Client: The target is a carboxypeptidase regulatory-like domain-containing protein from Blastopirellula, possibly a single domain of it: MGSEPARQAEPQKAPPMKACPLFALLVAALSLGCGGSHGPQLFPVQGKVTYEGKPLSRGTIIFNPVNEALPASRGEIQPDGTYVLSLAQAGDGAVPGEHRVIVNSSTQVKQGMEINDPDYELPRPLVPTKYSSLSTTPLSQTVKEEPNTIDIEL

The starting nanobody, numbered sequentially like the target, is: QVQLQESGGGLVQAGGSLRLSCTASGRTSRNYSMGWFRQAPGKEREFVATVDGFGYWTDYADSVKGRFTISRDNAKNTVYLQMNSLKPEDTAVYYCAAGLFFSSSYYGNVDYWGQGTQVTVSS

Computed backbone of the complex, before any changes:
Amino acid sequence: MGSEPARQAEPQKAPPMKACPLFALLVAALSLGCGGSHGPQLFPVQGKVTYEGKPLSRGTIIFNPVNEALPASRGEIQPDGTYVLSLAQAGDGAVPGEHRVIVNSSTQVKQGMEINDPDYELPRPLVPTKYSSLSTTPLSQTVKEEPNTIDIEL
Amino acid sequence: QVQLQESGGGLVQAGGSLRLSCTASGRTSRNYSMGWFRQAPGKEREFVATVDGFGYWTDYADSVKGRFTISRDNAKNTVYLQMNSLKPEDTAVYYCAAGLFFSSSYYGNVDYWGQGTQVTVSS
């Protein structure tokens, strides 16, 4: 009876989910890693954003799942137009499935400036504002259950 | 429409602590990011902290990292800002904010603002 070894193992199992203190501040516990070890499965997403044929030099790209029960992922757009999506950990990607995509990009705003500082300028959009709202964005992308390269042409 | 109501402001000595709360009322089909901005006298409003709608990601202004902690309780539609090691330069009106996404590097898409709560840190 009972010979073993059915299997070589997966060496490590995710820790059990009951370590979070009381749910009293579930959000804080999740951000500290209790929920992170049991978060949704993610797949890498990277790519490049262009506008009018040129790399978009700054901004934020957000992948919003059509399934509203699933979390959004975001990436900072680099000066060469590239981005990498993150949800909880840098570069961890996005949930699979259909997403509505938002691109927010404007001129840089310095924080904490004195009112009437001669260097203060209101931010100006660098792309049409329809891309910066979930209600107006025409952008849709599918995240596959594999590494994804998704380029966005605005 | 979402309405945001702040509480927890007040007067505190330098080195002290305060906890701000902001409760959202109204209905939306998505879990918005929530966070805090502040405006000191004579200055433009500035970003302080944000947490995403599911609590997976947070961001902070450099001036508050290590001292302030944002958290949220989605069952109560409430976000909290725990402010420790307060300095006189933290004196400002603190505004709760909600929107699809905002961070220390981008904050143009705040859809809803609270009325503000005064925090005064005496030296």
């Amino acid at each position: 009876m009972g010979s073993e070894p059915a299997r070589q193992a997966e060496p490590q199992k995710a820790p059990p989910m009951k370590a979070c203190p009381l749910f009293a501040l579930l959000v804080a516990a999740l951000s500290l890693g209790c929920g992170g070890s049991h978060g949704p499965q993610l797949f890498p997403v990277q790519g490049k954003v262009t506008y009018e044929g040129k790399p978009l030099s700054r901004g934020t790209i957000i992948f919003n799942p059509v399934n509203e029960a699933l979390p959004a992922s975001r990436g900072e757009i680099q000066p060469d137009g590239t981005y990498v999506l993150s949800l909880a950990q840098a570069g961890d990607g996005a949930v699979p499935g259909e997403h509505r995509v938002i691109v927010n990009s404007s001129t840089q705003v310095k924080q904490g400036m004195e009112i009437n500082d001669p260097d203060y300028e209101l931010p100006r959009p660098l792309v049409p504002t329809k891309y910066s709202s979930l209600s107006t964005t025409p952008l849709s992308q599918t995240v596959k259950e594999e590494p994804n390269t998704i380029d966005i042409e605005l | 429409q979402v309405q945001l109501q702040e509480s927890g402001g007040g007067l505190v000595q330098a080195g002290g602590s305060l906890r701000l709360s902001c409760t959202a009322s109204g209905r939306t089909s998505r879990n918005y990011s929530m966070g805090w901005f502040r405006q000191a006298p004579g200055k433009e409003r500035e970003f302080v902290a944000t947490v995403d709608g599911f609590g997976y990601w947070t961001d902070y202004a450099d001036s508050v990292k290590g001292r302030f902690t944002i958290s949220r309780d989605n069952a109560k539609n409430t976000v909290y800002l725990q402010m420790n090691s307060l300095k006189p330069e933290d004196t400002a009106v603190y505004y709760c904010a909600a929107g699809l996404f905002f961070s220390s590097s981008y904050y143009g898409n705040v859809d809803y603002w609270g009325q503000g709560t005064q925090v005064t840190v005496s030296s």

Consultant: Every structure and binding effect discussed here is predicted by computation rather than measured.

Client: The first candidate is G55I, at a CDR2 glycine with no steady target contact. What happens?

Consultant: The modelled interaction gets much weaker, and no reliable pose emerges. Contacts don't explain this, but the loop may need glycine's flexibility or lack room for a branched side chain.

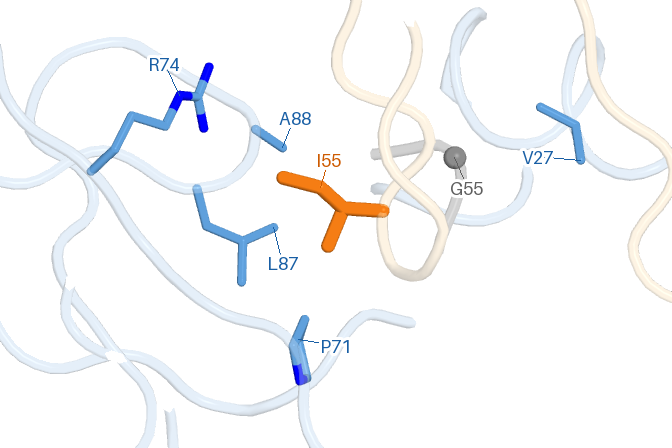
G55I overlaid on the starting pose near target Pro71, Arg74 and Leu87, with the old side chain gray, the new one orange and target residues blue. Each close-up shows one of several predicted models, with close polar atoms joined by dashes; the text goes by what most predictions agree on, which may be fewer bonds.

Client: What about S29Y+F54Q+L100V? Binder Ser29 hydrogen-bonds to target Glu68, Phe54 rests on Ala69, Leu70 and Pro71, and Leu100 on Asn64 and Leu134.

Consultant: Together they weaken the modelled interaction. In a shifted pose, Tyr29 has no steady partner, Gln54 keeps only Pro71, and Val100 meets Ile102 and Leu134. Losing the hydrogen bond or the aromatic cover on that nonpolar loop could each be costly.

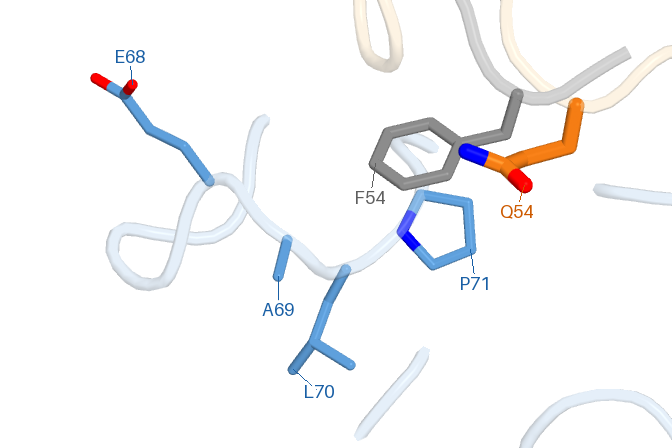
F54Q beside target Glu68, Ala69, Leu70 and Pro71.

Client: And W57L+Y107T? Binder Trp57 lies against target Arg74, and Tyr107 against Gln111.

Consultant: The modelled interaction is weaker, with no dependable pose. Aromatic faces suit arginine and glutamine side chains, so either lost ring might matter.

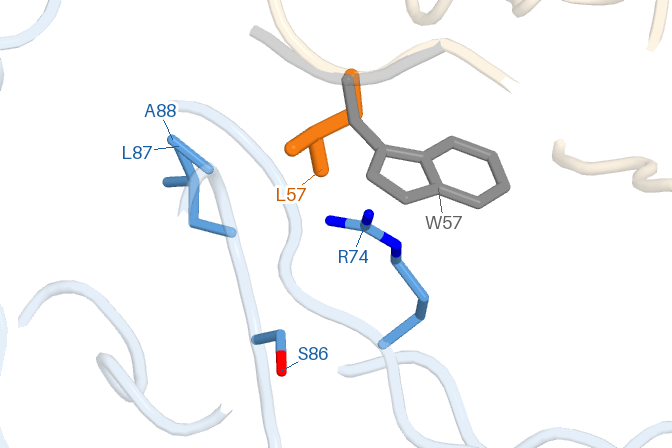
W57L overlaid on the starting pose near target Arg74, Leu87 and Ala88.

Client: Next is V51Y+Y56F+L100F. Binder Val51 has no steady contact, Tyr56 touches target Pro40, Pro71, Leu87 and Ala88, and Leu100 touches Asn64 and Leu134.

Consultant: This gives a far weaker modelled interaction and an uncertain placement. Added bulk at 51 or 100 may cause crowding, but I can't separate that from losing Tyr56's hydroxyl.

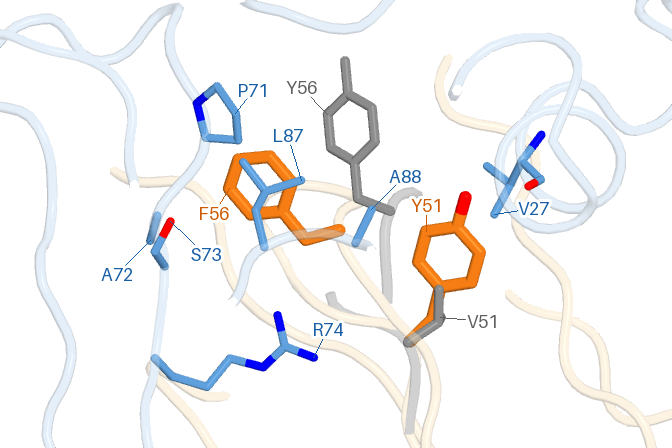
Y56F and V51Y overlaid on the starting pose near target Pro71, Arg74 and Leu87.

Client: How does L100I+Y107A fare, given binder Leu100 on target Asn64 and Leu134, and Tyr107 on Gln111?

Consultant: The modelled interaction is about unchanged, so the starting design remains the current lead. The pose moves, Ile100 meets Ile102 and Leu134, and Ala107 loses touch. Tyr107 seems dispensable here, which casts suspicion on W57L in the earlier pair.

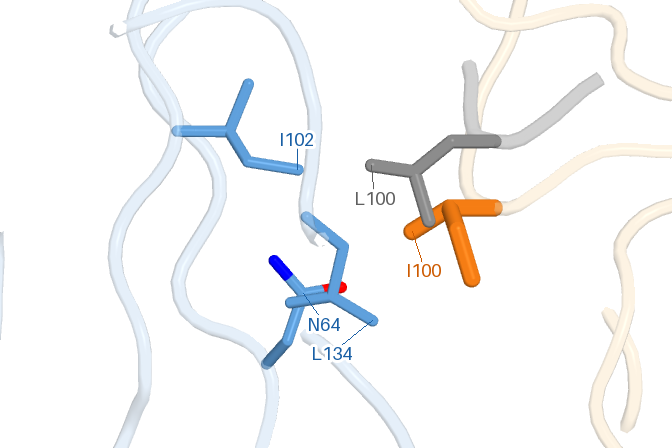
L100I with target Asn64, Ile102 and Leu134.

Client: What of Y56P+S105N? Binder Tyr56 covers the target patch around Pro71 and Leu87, while Ser105 only grazes Glu76.

Consultant: The modelled interaction weakens sharply, leaving no trustworthy pose. Proline removes the aromatic ring and constrains the backbone, which could distort CDR2, though Asn105 may contribute.

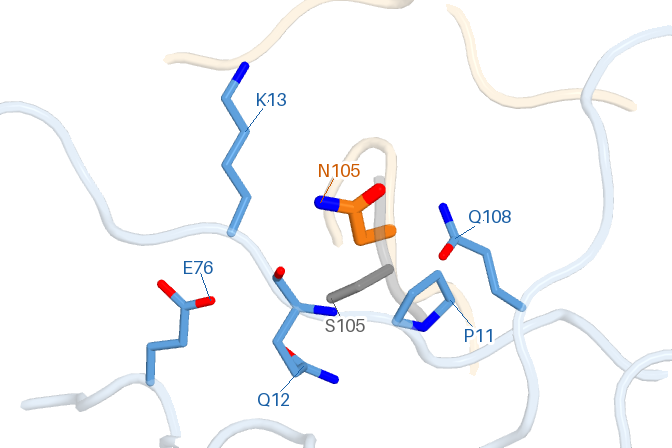
S105N near target Lys13, Glu76 and Gln108.

Client: Now S29R, at the CDR1 serine that hydrogen-bonds to target Glu68?

Consultant: The modelled interaction gets stronger, and this becomes the current lead. Arg29 forms a salt bridge with Glu68 and leans on Leu134, so its charge and reach probably both help. As the pose adjusts, binder Asn31 hydrogen-bonds to Asn64 and Leu100 picks up Ile62.

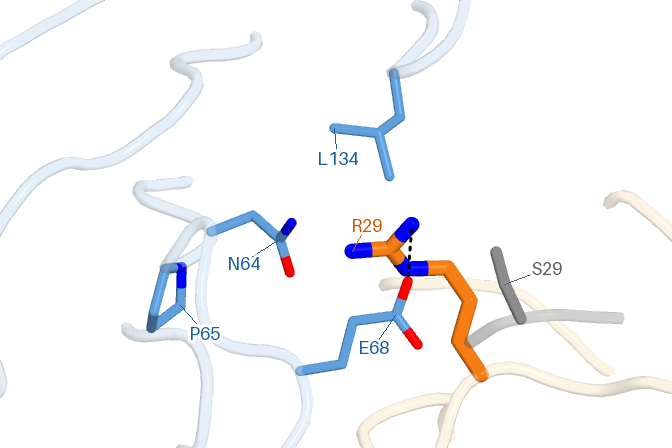
S29R with target Asn64, Pro65, Glu68 and Leu134.

Client: On that lead, what does G53W+S105Q do? Binder Gly53 has no steady contact, and Ser105 brushes target Glu76.

Consultant: It makes the modelled interaction much weaker. Trp53 finds no steady partner, and Gln105 only skims Glu76 and Gln108. The pose shifts, pulling binder Tyr56 off Pro71 and Leu100 off Ile62, perhaps to accommodate the tryptophan.

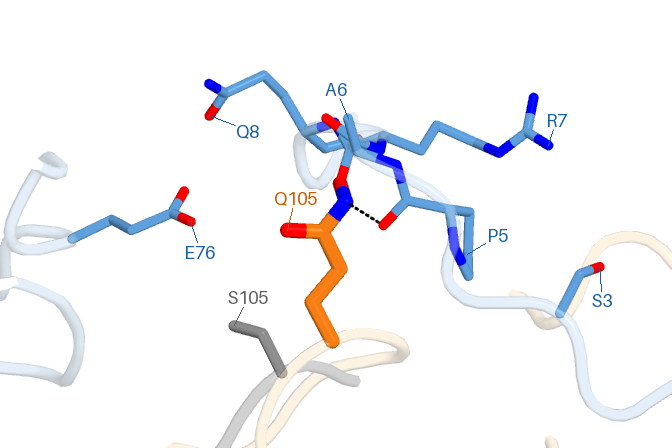
S105Q near target Pro5, Arg7 and Glu76.

Client: And S105Q alone, replacing that same serine at the edge of target Glu76?

Consultant: The modelled interaction holds roughly level, and the current lead stays. Gln105 still hardly reaches Glu76. That points to G53W as the main liability in the preceding pair.

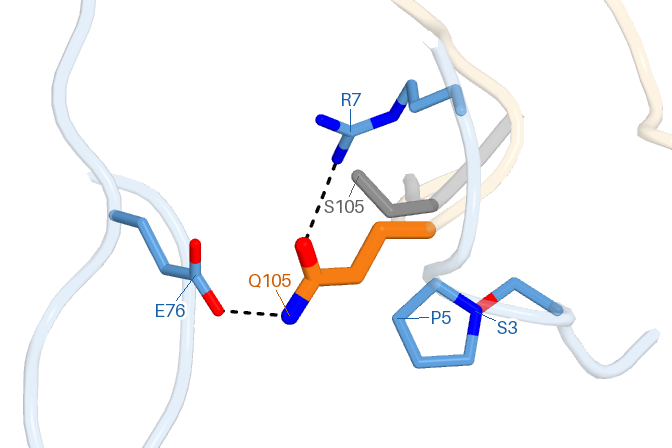
S105Q beside target Ser3, Pro5, Arg7 and Glu76.

Client: What about R29F+F101L? Binder Arg29 pairs with target Glu68 and touches Leu134, and Phe101 sits on Thr60, Ile62 and Arg74.

Consultant: A far weaker modelled interaction results. Phe29 has no steady contact, and Leu101 keeps Ile62 and Arg74 but not Thr60. In the altered pose, binder Asn31 and Asn109 lose hydrogen bonds to the backbone of Leu70 and Ser132, respectively. The missing salt bridge and the smaller side chain at 101 may both count.

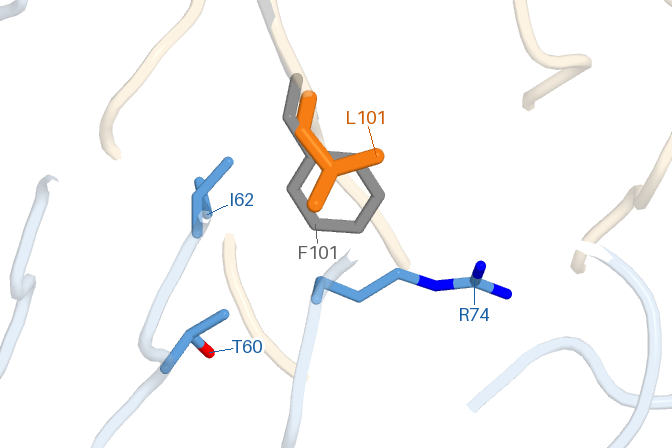
F101L with target Thr60, Ile62 and Arg74.

Client: Then R29F+Y56I? Binder Arg29 holds target Glu68 and Leu134, and Tyr56 spans Gly39, Pro40, Pro71, Leu87 and Ala88.

Consultant: The modelled interaction comes out weaker. Phe29 again lacks a partner, and Ile56 loses Gly39 and Pro40. Binder Asn109 trades Ser132 for Asn104, while Leu100 gains Ile102. Aromatics seem a poor match for Glu68, although neither Phe29 nor Tyr29 appears as a lone substitution.

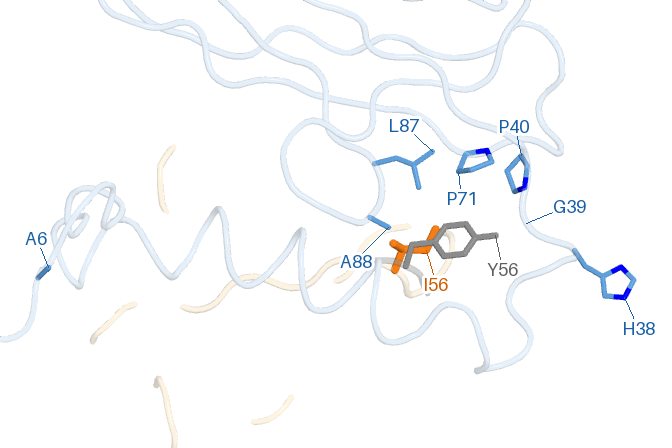
Y56I near target Gly39, Pro40, Pro71, Leu87 and Ala88.

Client: How about L100D+S105Q? Binder Leu100 now lies on target Ile62 and Asn64, and Ser105 grazes Glu76.

Consultant: The modelled interaction gets much stronger, and both substitutions enter the current lead. Asp100 hydrogen-bonds to Ser133 and the backbone of Leu134, while also resting against Leu134. With the pose shifted, binder Gln105 and Tyr106 bond to Arg58, Glu46 to the Gly112 backbone, and Phe101's backbone to Asn104, although Asn31 loses its bonds to Asn64 and Leu70.

Since S105Q alone is neutral, Asp100 probably drives the gain, possibly with help from Gln105. Its carboxylate can accept hydrogen bonds from this target loop, which leucine's side chain cannot.

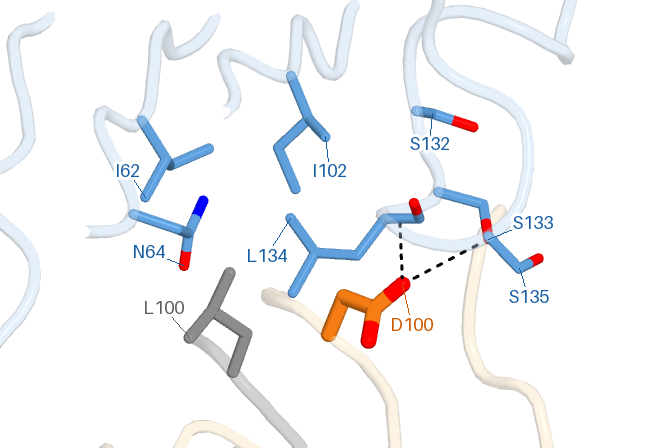
L100D with target Asn64, Ser132, Ser133 and Leu134.

Client: Next, Y56R+D100F+S104A. Binder Tyr56 touches target Pro71, Leu87 and Ala88, Asp100 bonds to Ser133 and Leu134, and Ser104 skims Gln111.

Consultant: Here the modelled interaction is far weaker, and the pose is unresolved. Phenylalanine cannot make Asp100's hydrogen bonds, and arginine brings charge to a nonpolar patch. Either could be responsible, and Ala104's part is unknown.

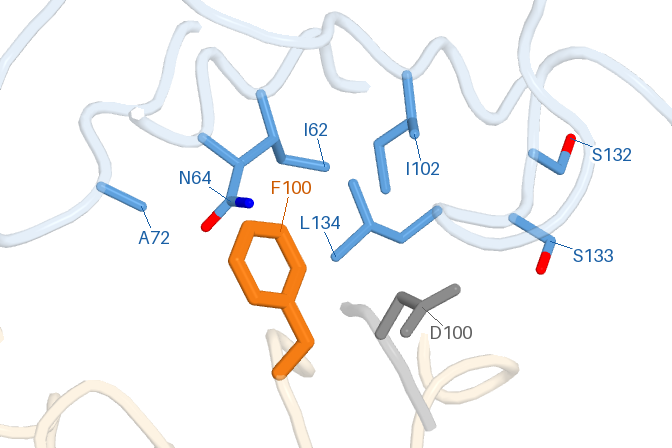
D100F near target Ile102, Ser133 and Leu134.

Client: What does G53W+Y56L+F101H do? Binder Gly53 has no steady contact, and Tyr56 touches target Pro71, Leu87 and Ala88. Phe101 lies on Thr60, Ile62 and Arg74, its backbone bonded to Asn104.

Consultant: It strengthens the modelled interaction, so all three join the current lead. His101 nestles against Ile62 and Ile102, keeps the Asn104 bond and adds hydrogen bonds to Asn64 and Arg74. Leu56 touches only Pro71, and Trp53 has no steady contact. As the pose moves, binder Gln105 and Tyr106 leave Arg58 for the target's Ser106 and Ser132, respectively, and Asn31 bonds to the Glu68 backbone.

A polar ring plausibly suits this mixed surface, but no candidate isolates His101. Contacts also don't explain why Trp53 is tolerated in this setting.

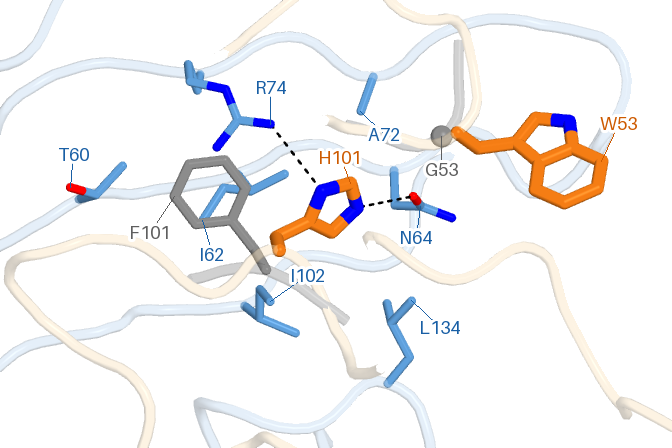
F101H and G53W near target Ile62, Asn64, Arg74 and Ile102.

Client: And W57Q+H101L? Binder Trp57 rests on target Arg74, while His101 touches Ile62 and Ile102 and bonds to Asn64, Arg74 and Asn104.

Consultant: The modelled interaction becomes much weaker, with no convincing pose. Both rings beside Arg74 disappear, and leucine cannot supply histidine's side-chain hydrogen bonds. Either loss could account for it.

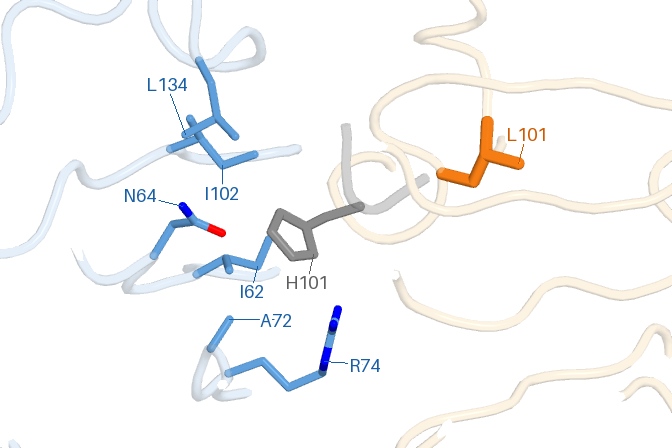
H101L overlaid on the lead's pose near target Ile62, Asn64, Arg74 and Ile102.

Client: Which design is best overall?

Consultant: The one carrying S29R+G53W+Y56L+L100D+F101H+S105Q. Its modelled interaction is far stronger than the starting design's, and its interface is predicted with confidence: QVQLQESGGGLVQAGGSLRLSCTASGRTRRNYSMGWFRQAPGKEREFVATVDWFGLWTDYADSVKGRFTISRDNAKNTVYLQMNSLKPEDTAVYYCAAGDHFSSQYYGNVDYWGQGTQVTVSS

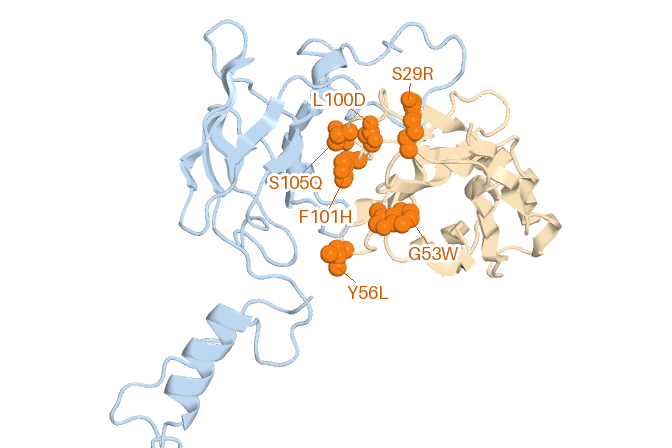
The whole final complex, with the target pale blue, the binder pale orange and side chains that differ from the start as orange spheres.

Client: So what does this target want from a binder?

Consultant: The predictions favor a small hydrogen-bond acceptor, aspartate, at binder position 100, facing target Ser133 and Leu134. At 101 they favor a ring, seemingly best a polar one, among Ile62, Ile102, Asn64 and Arg74. Binder Phe54 and Trp57 supply aromatic cover for the Ala69 to Pro71 loop and Arg74, respectively, while leucine can suffice at 56, against Pro71. Arginine at 29 helps when introduced near Glu68, though it has no steady contact in the final pose.

Other contacts look worth preserving, even though no candidate tests them directly. Binder framework Gly42, Glu44 and Glu46 hydrogen-bond to the target backbone between Gly112 and Ile115, and CDR3 Tyr106 and Asn109 engage Asn104 and Ser132.

The predictions argue against isoleucine at 55, and Trp53 seems to depend on its surroundings. More tentatively, since the evidence comes from combined substitutions, they favor keeping Trp57 and avoiding aromatics at 29, proline or arginine at 56, phenylalanine at 100 and leucine at 101.